# Changing a minibinder against a Fur family regulator

The target was a Fur family transcriptional regulator from Cytophagales, possibly a single domain of it.

Target sequence: MLVYSELRQMLKDHGLRVTDCRLDVLSIFKASKHALTSRHLEDELTGYDRVTLFRTLNSFIENGVVHKIPDDSGIARYGICDEQCAPKDHHHDHVHFKCTDCGHVDCLPNYSVPHMDIPGYLIHETKMIMNGLCKSCYSK

Starting design: PPETEEERQDRNERELLKVQKAIFRELSRRPGFDPHRFNAMYLIFGRRLLQRHEREGRVDFEEIGRELRRELRRVLFGER

Predicted starting complex, target first:
Amino acid sequence: MLVYSELRQMLKDHGLRVTDCRLDVLSIFKASKHALTSRHLEDELTGYDRVTLFRTLNSFIENGVVHKIPDDSGIARYGICDEQCAPKDHHHDHVHFKCTDCGHVDCLPNYSVPHMDIPGYLIHETKMIMNGLCKSCYSK
Amino acid sequence: PPETEEERQDRNERELLKVQKAIFRELSRRPGFDPHRFNAMYLIFGRRLLQRHEREGRVDFEEIGRELRRELRRVLFGER
């Protein structure tokens, strides 16, 4: 399938009007292997001012196109939501992996976060962030 | 009979894919080639170039190919 029609449809499916800036930002996310920072978007898309890129990123978060990945470094990272939204009551929490050599952060959607029942606690979500060497750095 | 908008978009996207494949073959052998960055920049610049040609009323995929190759070499490798 040609990528342009997929990008337009993805925006429409998430309730977003198609604009050039949204297509450009989505192109970077769809082609990216790794979670991205707002600085990465600024560096790649120099034709847009920072306010425009920030508003686009926030609209993607609000409409479920991308999700925010917390990180201990204080630098927010974002990953595409490339599987359909889990049903509302499911705990399909995201597993993330941070490479200690290259610094890239990956979303690992094929791996499940373990679920726990802890008496006296209502758990709304569980997030797992692992640190180690990614495939590329480990195989060096 | 005139082409529908959908048929025109499909045809143009097929032609851009041919352009993409030709540029990928040329650039993928170079040191420092990043296929993920190539894909992102191809999508961005390819769309912009096609839209510009459409606004000008003349779509020329040989010219788009030359322009896109130049932009991708500049962005991916710092060339002029």

The 80-residue binder sat mainly on its second helix. There A40, L43 and I44 lay against a patch formed by target V3, Y4, D24, S27 and I28, while H36 hydrogen-bonded to the backbone of target A31. Binder R37 paired with target E44, R47 with target D20 and D24, and R48 with target D24. From the first helix, E13 and L16 rested on target Y4, and E13 also formed a salt bridge with target R8.

All structures and effects on binding described here came from computation, not experiment.

## Round 1: L43->A

The change L43->A was predicted to impair binding. Leucine had lain against target V3, Y4 and S27, with a backbone hydrogen bond to Y4. Alanine touched only target L2, and binder I44 lost target S27. Although binder F24 gained target M1, a methyl group probably left this site underfilled.

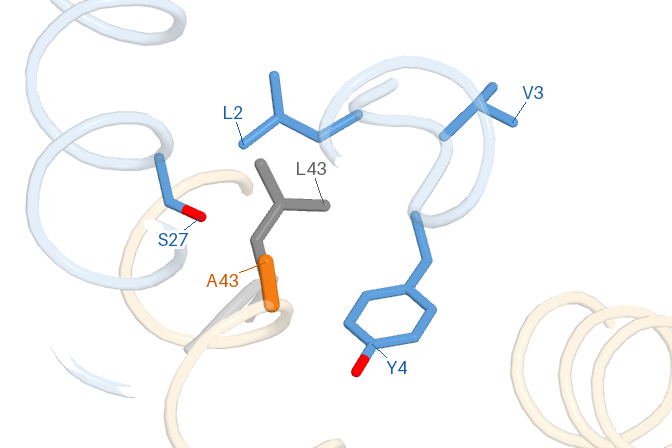
L43->A beside target V3, Y4 and S27, with the old side chain gray, the new one orange and target residues blue. Only one of the repeated predictions is pictured each time, with dashes for its possible hydrogen bonds; the discussion ignores those that don't recur across predictions.

## Round 2: H36->R

With H36->R, predicted binding stayed about the same. Arginine rested against target A31 in place of histidine's hydrogen bond to its backbone, and binder L43 lost target S27. The hydrogen bond seemed dispensable in this setting, but the change was not kept.

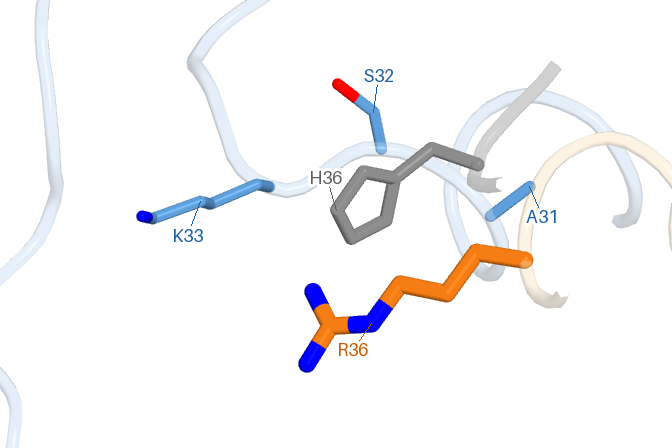
H36->R near target A31, S32 and K33.

## Round 3: E13->V

In the first helix, E13->V was predicted to impair binding. Valine only grazed target V3, giving up glutamate's contact with target Y4 and salt bridge to R8. A short, uncharged side chain apparently could do neither job.

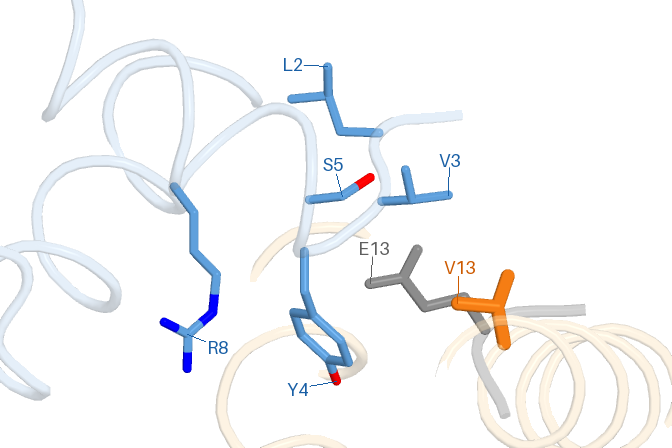
E13->V with target V3, Y4 and R8.

## Round 4: R47->N

A severe impairment of binding was predicted for R47->N. Arginine had stretched along target Y4 and L23 and paired with D20 and D24. The variant could not be placed reliably, so its contacts were unknown, though lost length and charge were plausible causes.

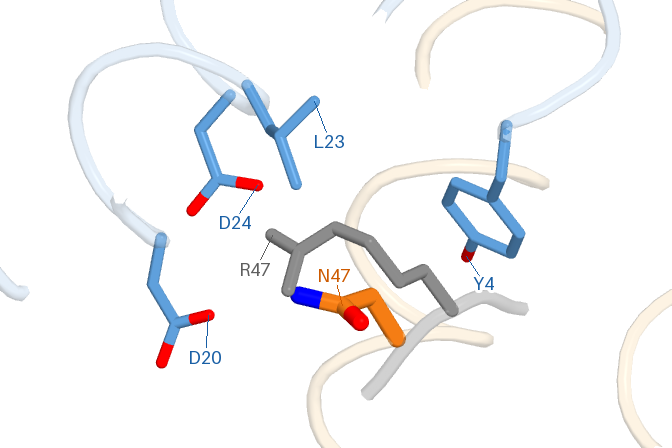
R47->N with target Y4, D20, L23 and D24.

## Round 5: L43->Y

L43->Y was predicted to impair binding, leaving the starting sequence as the working design. Tyrosine touched target L2 and Y4 but lost V3, S27 and the backbone hydrogen bond to Y4. Binder E13 gained a hydrogen bond to the backbone of target S5, which apparently did not offset a poorer fit of the bulky ring.

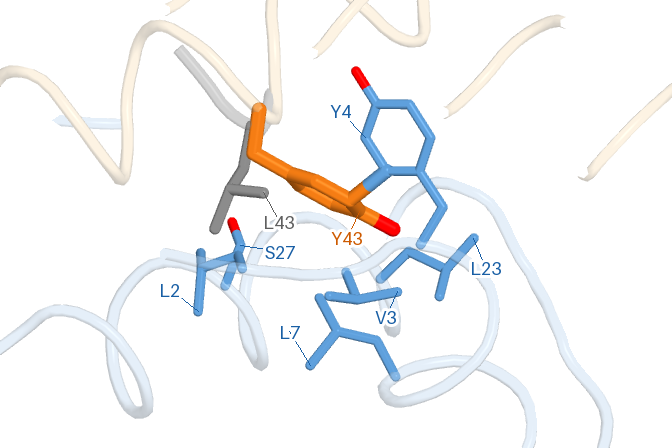
L43->Y among target L2, V3, Y4 and S27.

## Round 6: N39->E

N39->E was predicted to improve binding and entered the working design. Asparagine, in the second helix, had made no lasting target contact. Glutamate lay against target M1, L2 and A31 and hydrogen-bonded to the L2 backbone, although binder L43 lost target V3. Its extra methylene probably brought the target's N-terminal segment within reach.

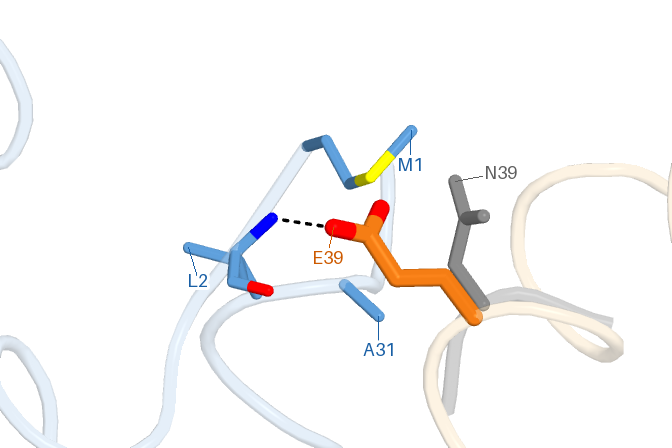
N39->E beside target M1, L2 and A31.

## Round 7: H36->R

Made in the design carrying E39, H36->R was predicted to impair binding. Histidine here touched target K33 as well as bonding to the A31 backbone. Arginine lost that bond and put its positive charge near K33, while binder E39 lost target A31. Repulsion may explain why a previously tolerated change now carried a cost.

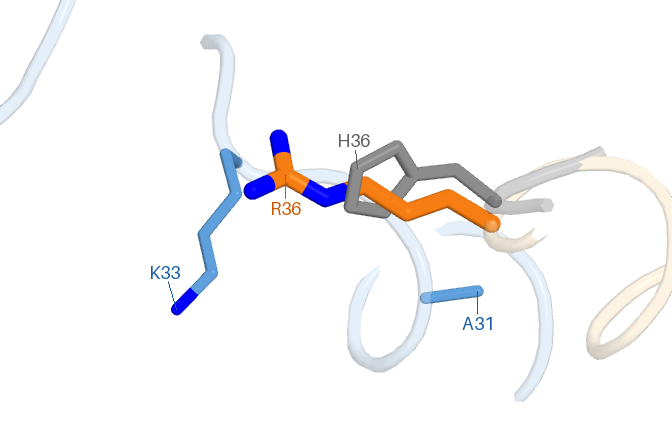
H36->R with target A31 and K33.

## Round 8: L43->H

L43->H was predicted to impair binding greatly. Histidine kept leucine's contacts with target L2 and Y4, added V3 and a hydrogen bond to the L2 backbone, and lost S27. These contacts hardly explained so large an effect, but burying a polar ring may have been costly.

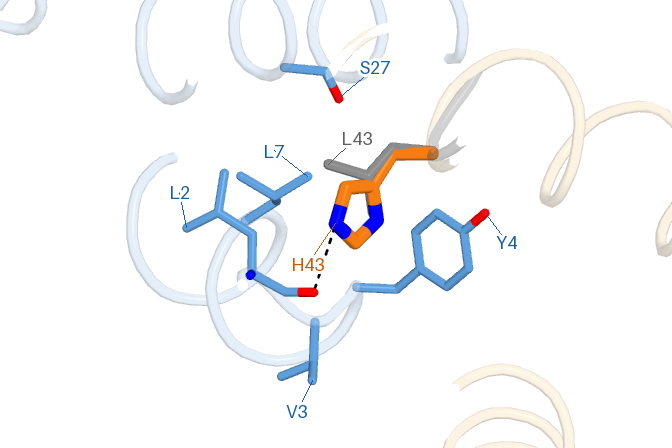
L43->H among target L2, V3, Y4 and S27.

## Round 9: R37->N

Predicted binding was sharply impaired by R37->N. The salt bridge to target E44 gave way to a glancing contact, and binder M41 also lost its hold on E44. Asparagine was probably too short, as well as uncharged, to secure this acidic site.

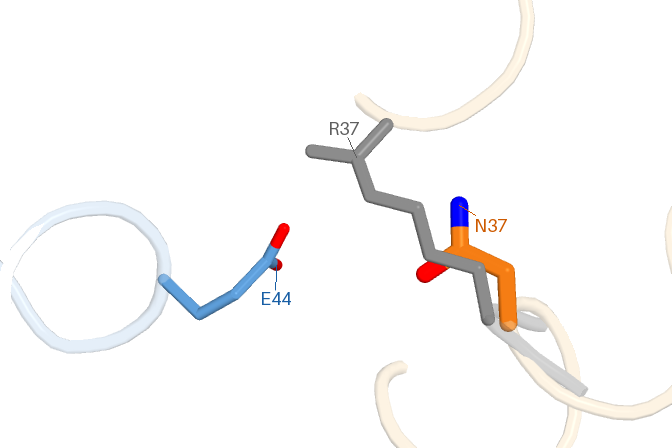
R37->N opposite target E44.

## Round 10: E39->Q

E39->Q left predicted binding essentially unchanged, and glutamate stayed. Glutamine preserved the contacts with target L2 and A31 and the hydrogen bond to the L2 backbone. It lost target M1, which binder L17 picked up. Reach and hydrogen bonding therefore seemed to matter more here than charge.

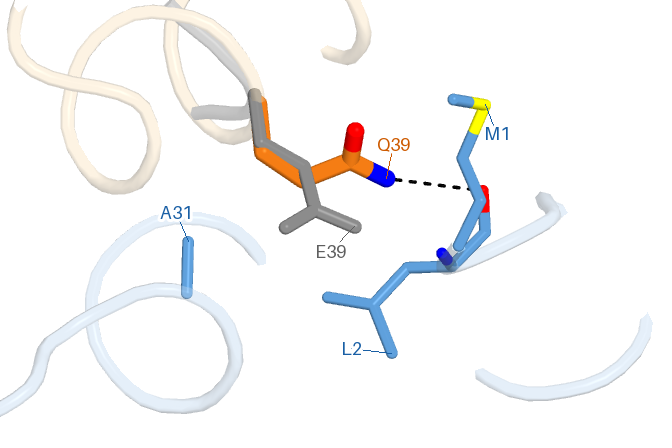
E39->Q beside target M1, L2 and A31.

## Round 11: E13->L

For E13->L, the prediction was a large impairment of binding. Leucine still lay against target Y4 but could not form the salt bridge to target R8. Together with the valine result, this suggested that nonpolar contact was no substitute for the charge pair.

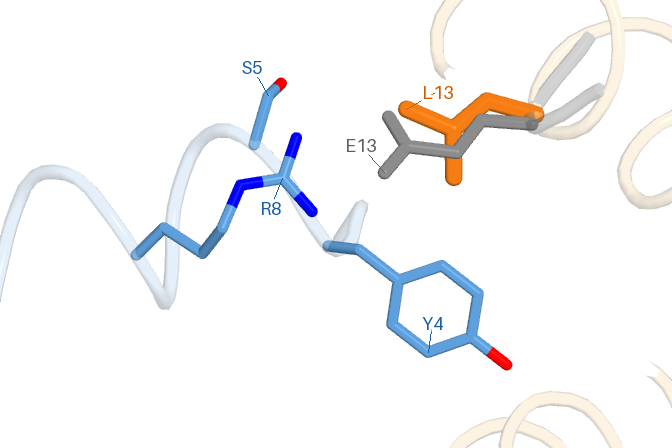
E13->L with target Y4, S5 and R8.

## Round 12: R37->Q

R37->Q was predicted to impair binding. Glutamine made no persistent contact in place of the salt bridge to target E44. Binder M41 also lost E44, and binder Q20 lost target M1. A longer amide than asparagine thus seemed unable to replace the positive charge either.

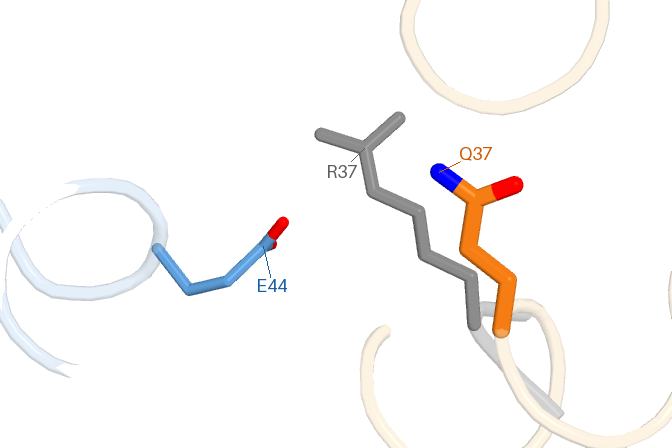
R37->Q opposite target E44.

## Round 13: Q9->E

Q9->E, in the first helix, had little predicted effect on binding and was not retained. Glutamine had only brushed target R8, whereas glutamate formed a salt bridge with it, and binder E13 gained hydrogen bonds to target S5 and the Y4 backbone. Why these additions brought no benefit was unclear. Perhaps R8, already paired with E13, had little more to give.

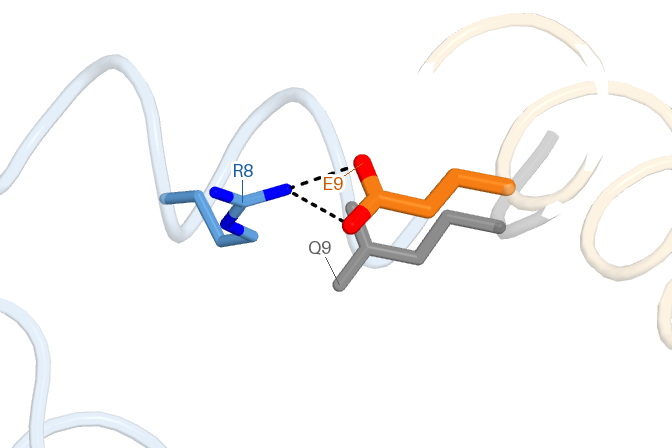
Q9->E near target R8.

## Round 14: R37->Y

Binding was predicted to be impaired by R37->Y. Tyrosine touched and hydrogen-bonded to target E44, and binder Y42 gained a bond to the target L2 backbone, but binder M41 again lost E44. A neutral hydrogen bond appeared to be worth less here than arginine's salt bridge.

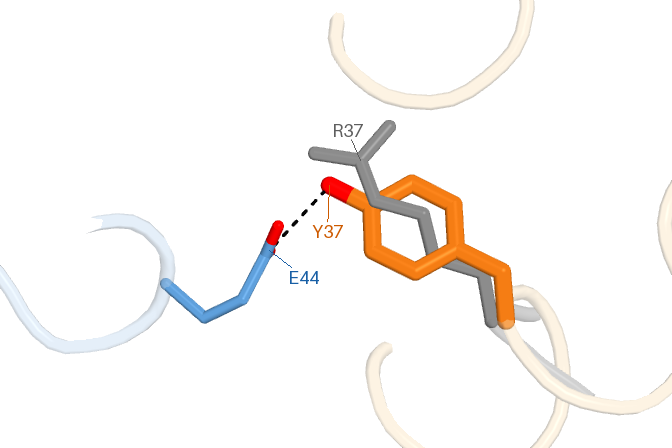
R37->Y opposite target E44.

## Round 15: M41->H

The second-helix change M41->H was predicted to impair binding. Methionine had nestled against target I28 and E44. Histidine offered only a hydrogen bond to E44, and binder Q51 lost its bond to target D20. A flexible, nonpolar chain probably covered this surface better than a polar ring.

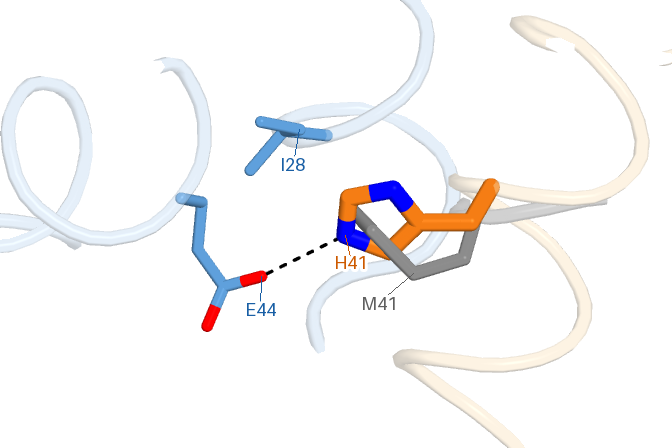
M41->H beside target I28 and E44.

## Round 16: R47->Q

R47->Q was predicted to impair binding severely. Glutamine kept only a contact with target Y4, losing arginine's hydrogen bonds, its contact with target L23 and its salt bridges to D20 and D24. A new bond from binder E13 to target S5 did not compensate. As with asparagine, the site appeared to need both length and positive charge.

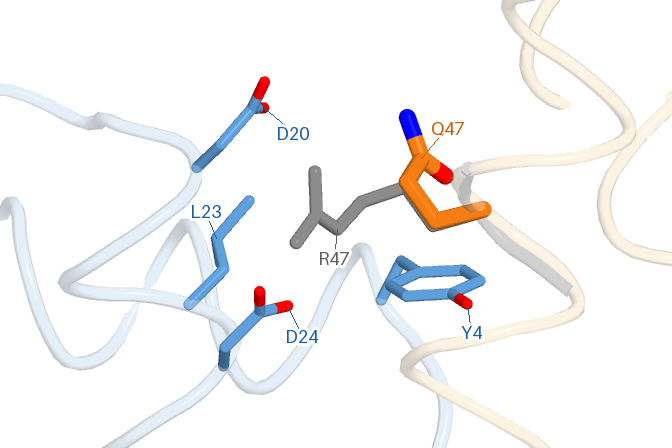
R47->Q with target Y4, D20, L23 and D24.

## Round 17: Y42->R

The second-helix change Y42->R was predicted to improve binding, and it joined E39 in the working design. Tyrosine had merely skimmed target Y4. Arginine lay against target M1, hydrogen-bonded to the L2 backbone and bonded to Y4 through its own backbone. In the first helix, binder L17 and F24 gained target M1, while Q20 traded M1 for a hydrogen bond to target Y4. The long, flexible hydrogen-bond donor may have helped both helices settle around the target's N-terminus.

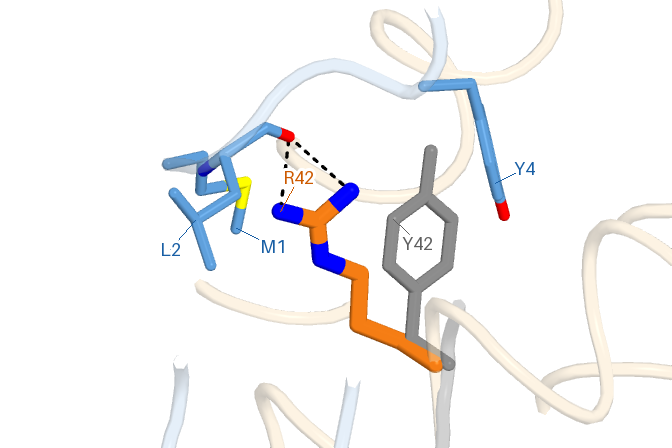
Y42->R beside target M1, L2 and Y4.

## Round 18: R42->M

R42->M was predicted to impair binding, so arginine remained. Methionine made only slight contact with target Y4, losing M1 and the hydrogen bonds. Binder Q20 lost its bond to target Y4, and binder K21 and F24 lost target M1. A flexible chain alone seemed insufficient without arginine's polar tip.

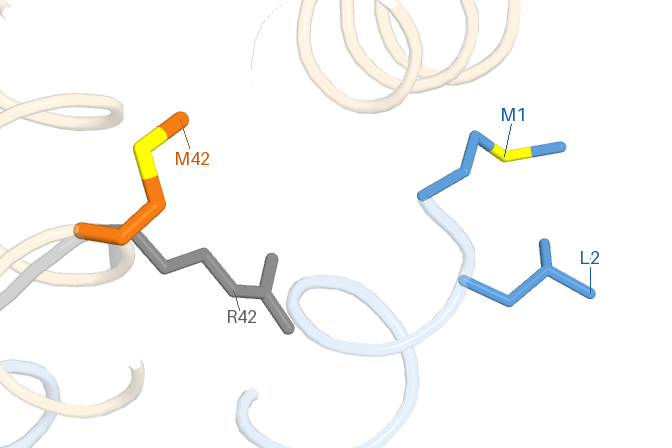
R42->M beside target M1 and L2.

## Round 19: Q9->I

No appreciable difference in binding was predicted for Q9->I, and it was not kept. Isoleucine, like glutamine, scarcely reached target R8. Since glutamate had also made little difference, this position probably contributed little to the interface.

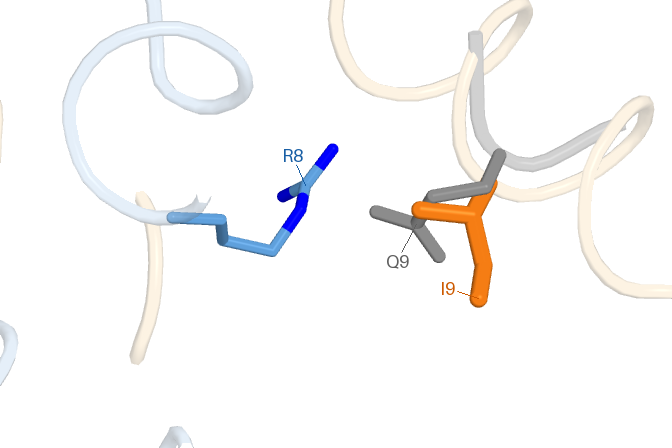
Q9->I near target R8.

## The final design: N39->E/Y42->R

The best design carried N39->E/Y42->R, together predicted to improve binding greatly over the start, and its interface was modelled with confidence.

Final sequence: PPETEEERQDRNERELLKVQKAIFRELSRRPGFDPHRFEAMRLIFGRRLLQRHEREGRVDFEEIGRELRRELRRVLFGER

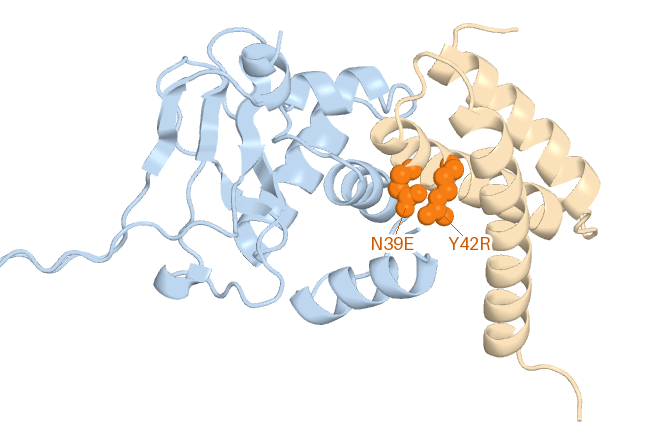
The final complex, with the target pale blue, the binder pale orange and the side chains from N39->E/Y42->R as orange spheres.

The predictions favored a nonpolar center flanked by complementary charges. On the binder, that meant leucine at 43 against target Y4 and S27, methionine at 41, arginine at 47 for target D20 and D24, arginine at 37 for target E44, and glutamate at 13 for target R8. The predicted gains came from engaging target M1 and the L2 backbone, using glutamate or glutamine at binder position 39 and arginine at 42.

The predictions disfavored small, aromatic or polar replacements at binder position 43, neutral residues at 13, 37 and 47, histidine at 41, and methionine or tyrosine at 42. Histidine was safer than arginine at 36, beside target K33, while position 9 tolerated both changes tried without benefiting from either.